# Mutating a nanobody against a Colwellvirinae S-adenosyl-L-methionine hydrolase

The target was S-adenosyl-L-methionine hydrolase from Colwellvirinae.

Target sequence: MKATIIFASAFRATNTEVENAHNSIIASQKLGALVNAPVQTCVGSWKEEGEEKASTELTFVAPVALKNIQAVADLFIKEYNQDAVLAVNPVDMSAHLINSDGSIVEIGTFQTISEEEAKASECYTYWQGKYWLAK

Starting nanobody, numbered sequentially: QVQLQESGGGLVQAGGSLRLSCAASGYIDEDYALAWYRQAPGKEREFVAAITWELEPYYADSVKGRFTISRDNAKNTVYLQMNSLKPEDTAVYYCAARDVEVLSFELYWGQGTQVTVSS

Computed backbone of the complex, before any changes:
């Protein structure tokens, strides 16, 4: 496999809407420079540490060469204070979280789910007209 | 477009073996991974195995050591050798293809072939 598909956001629930929009514009430019590949956007839902409910956020999707994974993770985790980024292997759809503490945790297989399941889980990705979750 | 045709399904006793084949037609190139998925009655379709153009295999944990995926790039054909079959392996097996170099998780699907493992 030549690349991993990274899903990441520059949103924080504690930021204003203007801050989240601005951060997203700048993060998109930095991500594009790091990956030298197409960057898409989708919608993510995440429950940030310390929050009572999940929030909806603009999420970037990009193919990332193995040598660049840590740099992309550091961009979002360190510069945009994110708890994790999601890494998906497009060959077998296996999914891992790259966490802010440096751990890499397998979280299952990235797969489509029903809208009802997405709402119940509070953590999901809405992309290409479908709901997705690693489980 | 890509078209996929599975063959090799059937009825087999537990502990037995089957070999599935899937012929791919259309424009398959080095960017495509070929895969097998399965769907048991009342369950969601689940990943079984995949293989890249470079012949790197990937397996679901439930089949590791029992199933072997292989690929003949000259024939655009993917195979699944299934050994030590269990009743839990009973499902419709689907061949699938995915371009792994584009930002799309869409799969081309075959029609499926039934595998039934009797106890």
């Amino acid at each position: 496999m030549k690349a991993t598909i990274i899903f990441a956001s520059a949103f924080r629930a504690t930021n204003t809407e203007v801050e989240n929009a601005h951060n997203s514009i700048i993060a998109s430019q930095k991500l594009g420079a790091l990956v030298n590949a197409p960057v898409q956007t989708c919608v993510g839902s995440w429950k940030e540490e310390g929050e009572e409910k999940a929030s909806t956020e603009l999420t970037f999707v990009a193919p990332v060469a193995l040598k660049n994974i840590q740099a992309v993770a550091d961009l979002f985790i360190k510069e945009y204070n994110q708890d994790a980024v999601l890494a998906v292997n497009p060959v077998d759809m296996s999914a891992h979280l790259i966490n802010s503490d440096g751990s890499i945790v397998e979280i299952g297989t990235f797969q489509t789910i029903s809208e009802e399941e997405a709402k119940a889980s509070e953590c999901y990705t809405y992309w290409q007209g479908k709901y997705w979750l690693a489980k | 477009q890509v078209q996929l045709q599975e063959s090799g399904g059937g009825l087999v006793q537990a502990g037995g073996s089957l070999r599935l084949s899937c012929a791919a037609s259309g424009y398959i190139d080095e960017d495509y991974a070929l895969a097998w998925y399965r769907q048991a009655p009342g369950k969601e379709r689940e990943f079984v195995a995949a293989i890249t153009w470079e012949l790197e295999p990937y397996y679901a944990d439930s089949v590791k050591g029992r199933f072997t995926i292989s690929r003949d790039n000259a024939k655009n054909t993917v195979y699944l050798q299934m050994n030590s079959l269990k009743p839990e392996d009973t499902a419709v097996y689907y061949c699938a293809a995915r371009d792994v170099e584009v930002l799309s998780f869409e799969l081309y699907w075959g029609q499926g072939t039934q595998v039934t493992v009797s106890s």

Every structure and every effect on binding below came from a computed prediction of the interface, not from a measurement.

## CDR2

E54N, in CDR2, was flagged as probably binding more loosely than the starting design. The glutamate had no stable contact with the target, and the asparagine mutant could not be placed reliably, so the contacts did not explain the cost of removing this charge. The starting design remained the incumbent, the best design so far and the parent of the next mutant.

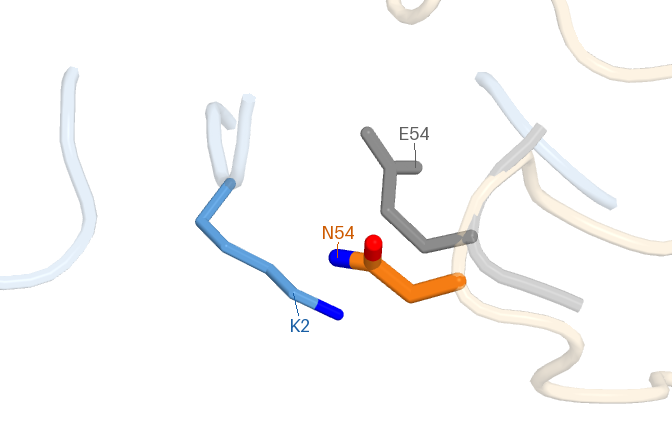
E54N beside target K2, with the old side chain in gray, the new one in orange and the target in blue. These views use one predicted model apiece and draw its polar contacts as dashes; the text follows the consensus of the predictions, so the two can differ.

Owing to A50F, also in CDR2, the predicted complex weakened. The alanine's methyl group had rested against target V91, whereas the phenylalanine mutant had no dependable binding geometry. An aromatic ring was probably too bulky for that spot, and A50 stayed.

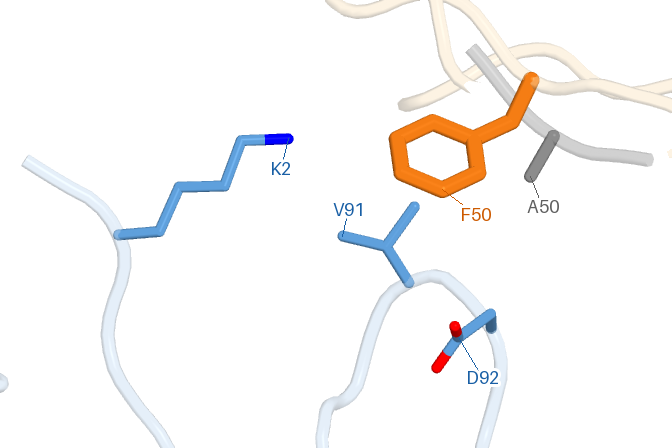
A50F with target K2, V91 and D92.

## CDR3 and the target's strands

Applied to this binder, the CDR3 mutation D99N was predicted to benefit binding. Neither aspartate nor asparagine touched the target consistently, so no direct contact accounted for the gain. Removing a charge while keeping nearly the same shape may have helped the loop settle. This mutant became the incumbent.

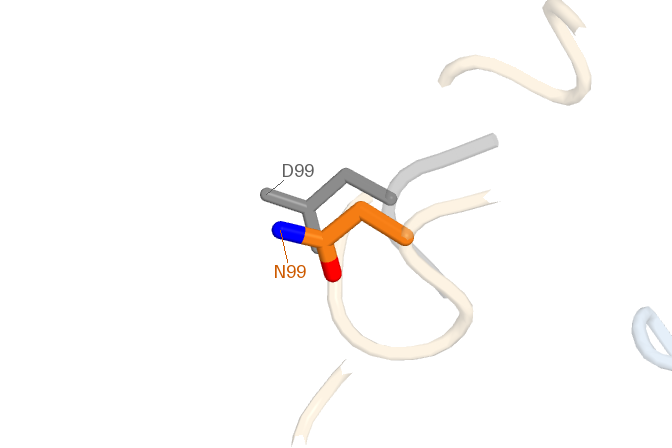
D99N, with no target residue close enough to be drawn.

With F105L in place in CDR3, the modelled binder engaged the target worse than the incumbent did. The phenylalanine had sat in a hydrophobic pocket formed by target I5, V88, P90, M93, F110, W127 and W132. Leucine reached most of that lining but lost V88, suggesting that a smaller, branched side chain filled the space less well. F105 was kept.

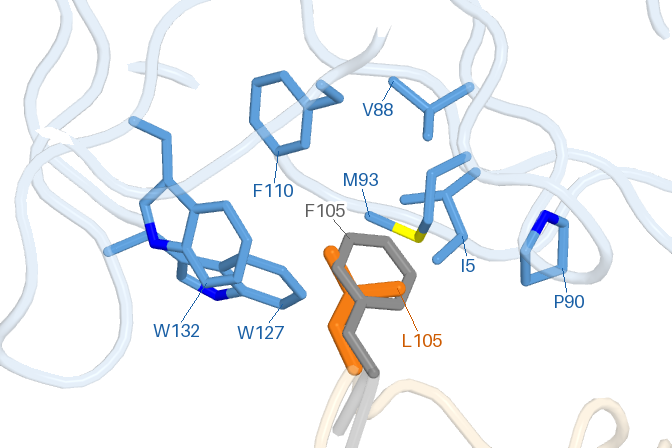
F105L among target I5, V88, P90, M93, F110, W127 and W132.

L103E, in the same loop, was expected to weaken the complex. The leucine had lain against target I5, Q40, V61, P63 and W127, with a backbone hydrogen bond to target Q128. The glutamate mutant gave no trustworthy placement. A charge beside this largely nonpolar surface may have been hard to accommodate in the loop as it then stood, and the mutant was dropped.

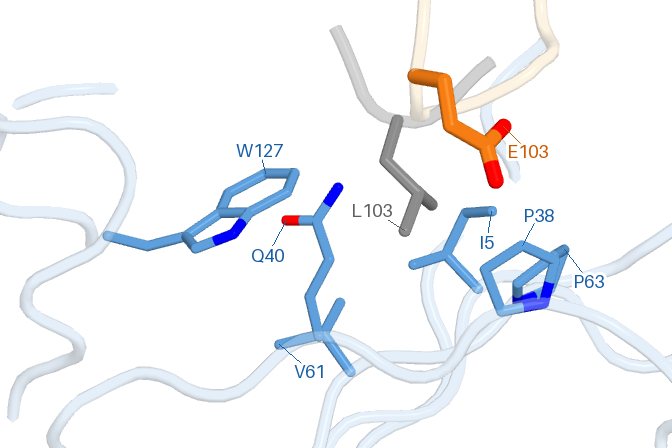
L103E laid onto the earlier design's pose, with target I5, P38, Q40, V61, P63 and W127.

V102T and L103E together were flagged as probably far tighter than the incumbent. In CDR3, V102 had made no lasting contact, while T102 grazed target I5. E103 lay against target I5, Q40, V61 and W127, giving up P63, and the backbone hydrogen bond moved from target Q128 to W127. Binder R98 also gained packing against target P90.

Because L103E alone had hurt the same parent, the threonine made the difference when glutamate was present. Threonine is about the size of valine but carries a hydroxyl, which perhaps favored a loop shape that let the glutamate's methylenes pack while its charge stayed solvated. V102T was not tried alone, so its independent value was unknown. Both mutations joined D99N in the new incumbent.

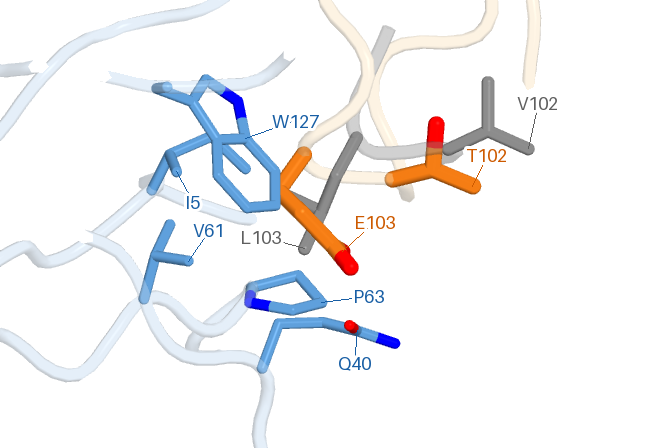
V102T and L103E with target I5, Q40, V61, P63 and W127.

## CDR2 beside target V91

Owing to A50K, the modelled complex weakened greatly. Alanine had fitted against target V91, and with lysine no convincing bound arrangement emerged. Lysine and phenylalanine differ chemically but are both much larger than alanine, so crowding was the simplest inference for both, possibly compounded here by burying a charge. The incumbent stood.

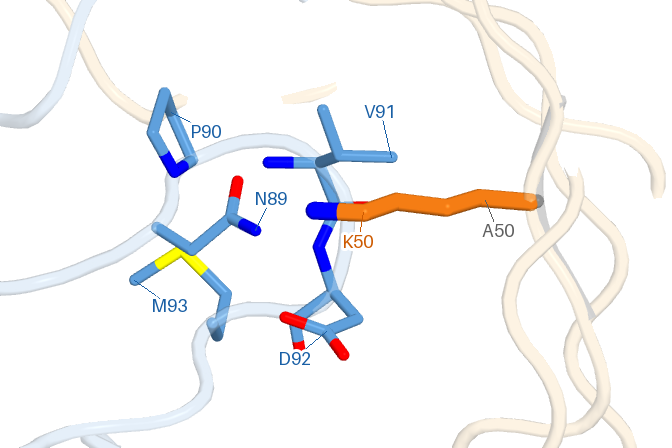
A50K laid onto the earlier design's pose, with target N89, P90, V91, D92 and M93.

## Along CDR3, and a site in CDR1

Applied together, E103L and F105L were predicted to be detrimental to binding. The restored L103 added target A62 and P63 to its contacts, and its backbone hydrogen bond returned to target Q128. L105 held on to target I5, M93, W127 and W132 but lost F7, V88, P90 and F110. Elsewhere, binder E101 picked up target M1, and binder R98 lost its packing against target P90.

The emptier pocket was a plausible cause, although this mutant could not separate the two mutations. Neither was carried forward.

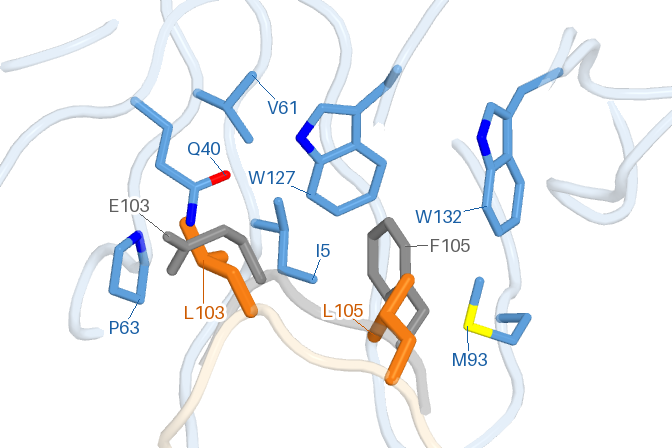
E103L and F105L with target I5, Q40, V61, P63, M93, W127 and W132.

With D29N in CDR1 and T102V in CDR3, predicted engagement of the target was far worse than the incumbent's. Binder position 29 had no persistent contact before or after, and valine at 102 lost the threonine's light touch on target I5. The bigger changes were nearby: binder E103 lost target V61 and its backbone hydrogen bond to W127, while binder R98 no longer packed against target P90.

This fitted the idea that T102 supported its neighbors, though a contribution from D29N could not be excluded. Both mutations were discarded.

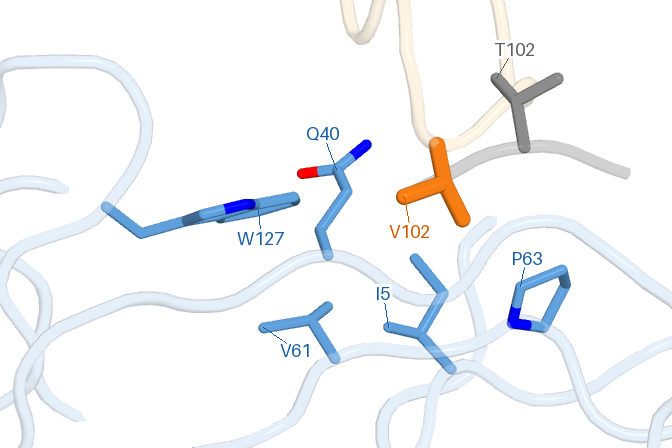
T102V with target I5, Q40, V61, P63 and W127.

S104T, in CDR3, was expected to leave the strength of the complex about unchanged. Serine had only brushed target Q128. Threonine, with its extra methyl, made fuller contact there, and binder E103 gained target P63. The added contacts brought no clear advantage, so the incumbent kept S104.

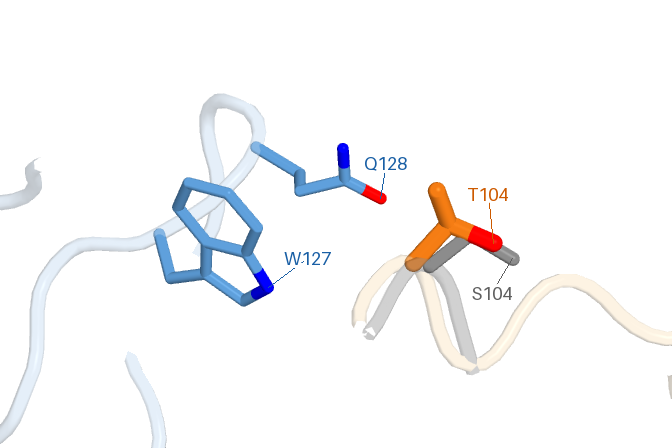
S104T with target W127 and Q128.

The CDR3 pair V100I and F105L was flagged as probably looser than the incumbent. Isoleucine met target P90 and V91 just as valine had. L105 kept target M93, F110, W127 and W132 and added a backbone hydrogen bond to Q128, but lost I5, F7, V88 and P90. Binder E103 also lost target I5. The contacts pointed toward position 105, but the effect of V100I was not isolated, and the pair was set aside.

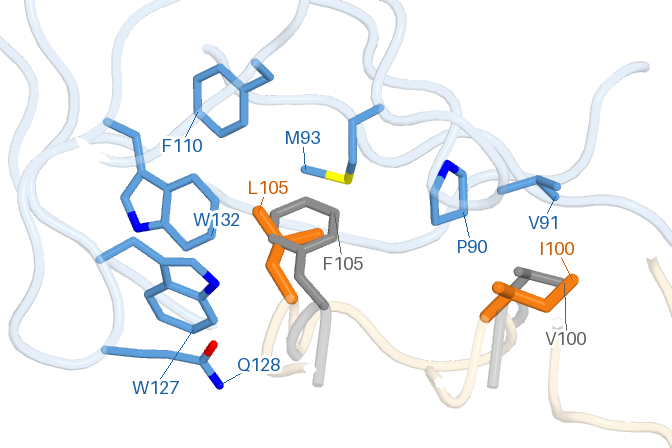
V100I and F105L with target P90, V91, M93, F110, W127, Q128 and W132.

Owing to F105L alone, now made on the incumbent carrying T102 and E103, the computed complex weakened sharply. Leucine retained only target M93, F110 and W132, losing I5, F7, V88, P90 and W127. Hydrophobicity alone seemed insufficient: the broad, flat ring probably spanned this aromatic-rich pocket in a way leucine could not. F105 stayed.

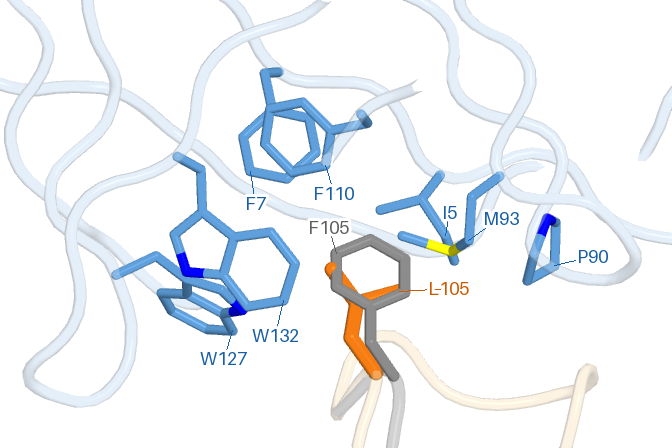
F105L with target I5, F7, P90, M93, F110, W127 and W132.

Applied to the same incumbent, T102M was predicted to be highly detrimental. Threonine had made only glancing contact with target I5, and the methionine mutant could not be positioned with confidence. So small a contact hardly explained so large a loss. Methionine is longer and lacks both the hydroxyl and the branching next to the backbone, so it may have changed the loop's shape. It was not kept.

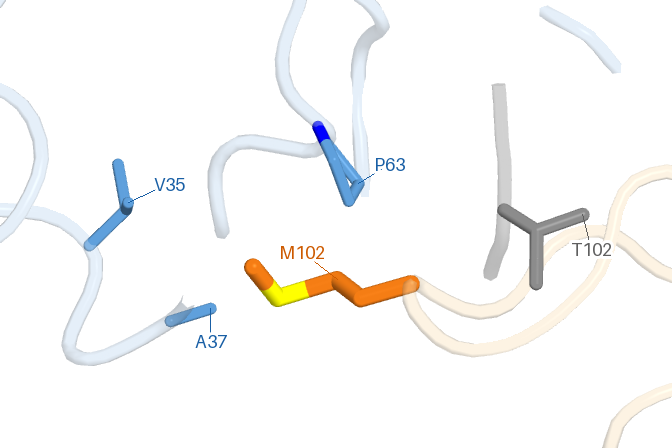
T102M laid onto the earlier design's pose, with target V35, A37 and P63.

With F105Y in place, the target was predicted to be engaged far worse than by the incumbent. Phenylalanine had reached across the pocket to target F7 and V88, while the tyrosine mutant had no reliable bound structure. The only addition was a hydroxyl at the ring's tip, which probably lacked either room or a hydrogen-bond partner among the nonpolar side chains. The incumbent was unchanged.

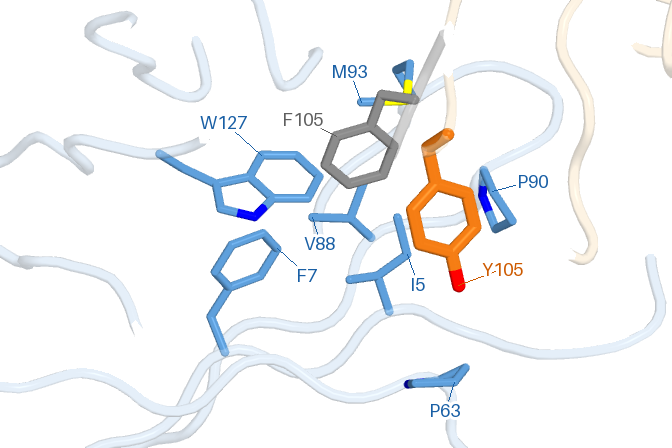
F105Y with target I5, F7, P63, V88, P90, M93 and W127.

R98V combined with T102L, both in CDR3, was expected to weaken the complex greatly. The arginine had hydrogen-bonded to the backbone of target P90 and lain against P90 and M93, while the threonine had skimmed target I5. The mutant's placement was too uncertain to read new contacts from. Valine cannot match arginine's reach or side-chain hydrogen bonding, and leucine lacks threonine's hydroxyl, so either or both could have been responsible. Neither was adopted.

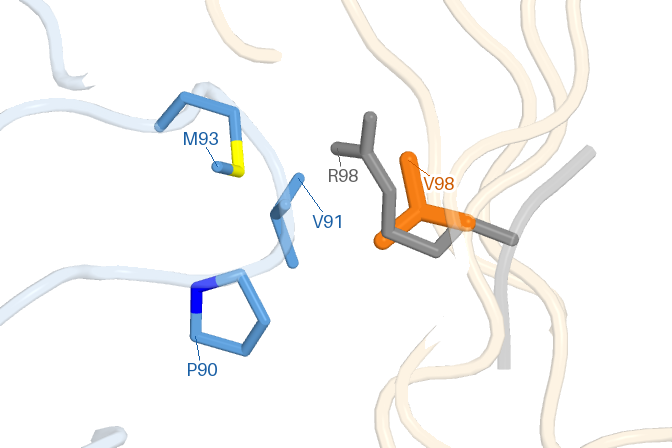
R98V with target P90, V91 and M93.

## The interface as a whole

The best design carried D99N, V102T and L103E. It was predicted to bind far better than the starting nanobody, with a confidently modelled interface.

Final sequence: QVQLQESGGGLVQAGGSLRLSCAASGYIDEDYALAWYRQAPGKEREFVAAITWELEPYYADSVKGRFTISRDNAKNTVYLQMNSLKPEDTAVYYCAARNVETESFELYWGQGTQVTVSS

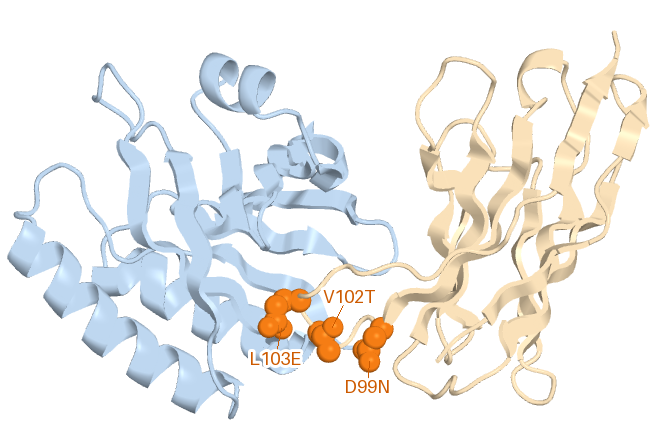
The whole final complex, with the target in pale blue, the binder in pale orange and the side chains that differ from the start as orange spheres.

The predictions favored a binder that covered two adjoining features of the target. One was the hydrophobic pocket lined by target I5, F7, V88, P90, M93, F110, W127 and W132, which preferred phenylalanine at binder position 105. The other was the target loop from P90 to D92. Binder A33, A50, T52, Y58 and V100 surrounded target V91, binder F47 and Y58 met target D92, and binder R98 hydrogen-bonded to the backbone of target P90. Of these loop-facing positions, only 50 was mutated alone, and it favored the small alanine.

Beside the pocket, the predictions favored threonine at binder position 102 paired with glutamate at 103, against target I5, Q40, V61 and W127. They also preferred neutral asparagine at binder position 99 and glutamate at 54, although neither made a stable contact, while position 104 accepted serine or threonine.

The changes to avoid, by the same predictions, were bulk at binder position 50, leucine or tyrosine at 105, and a nonpolar residue at 102 next to E103. Positions 102 and 103 were best designed as a pair, since the same glutamate was predicted to hurt beside valine and belonged to the best design beside threonine.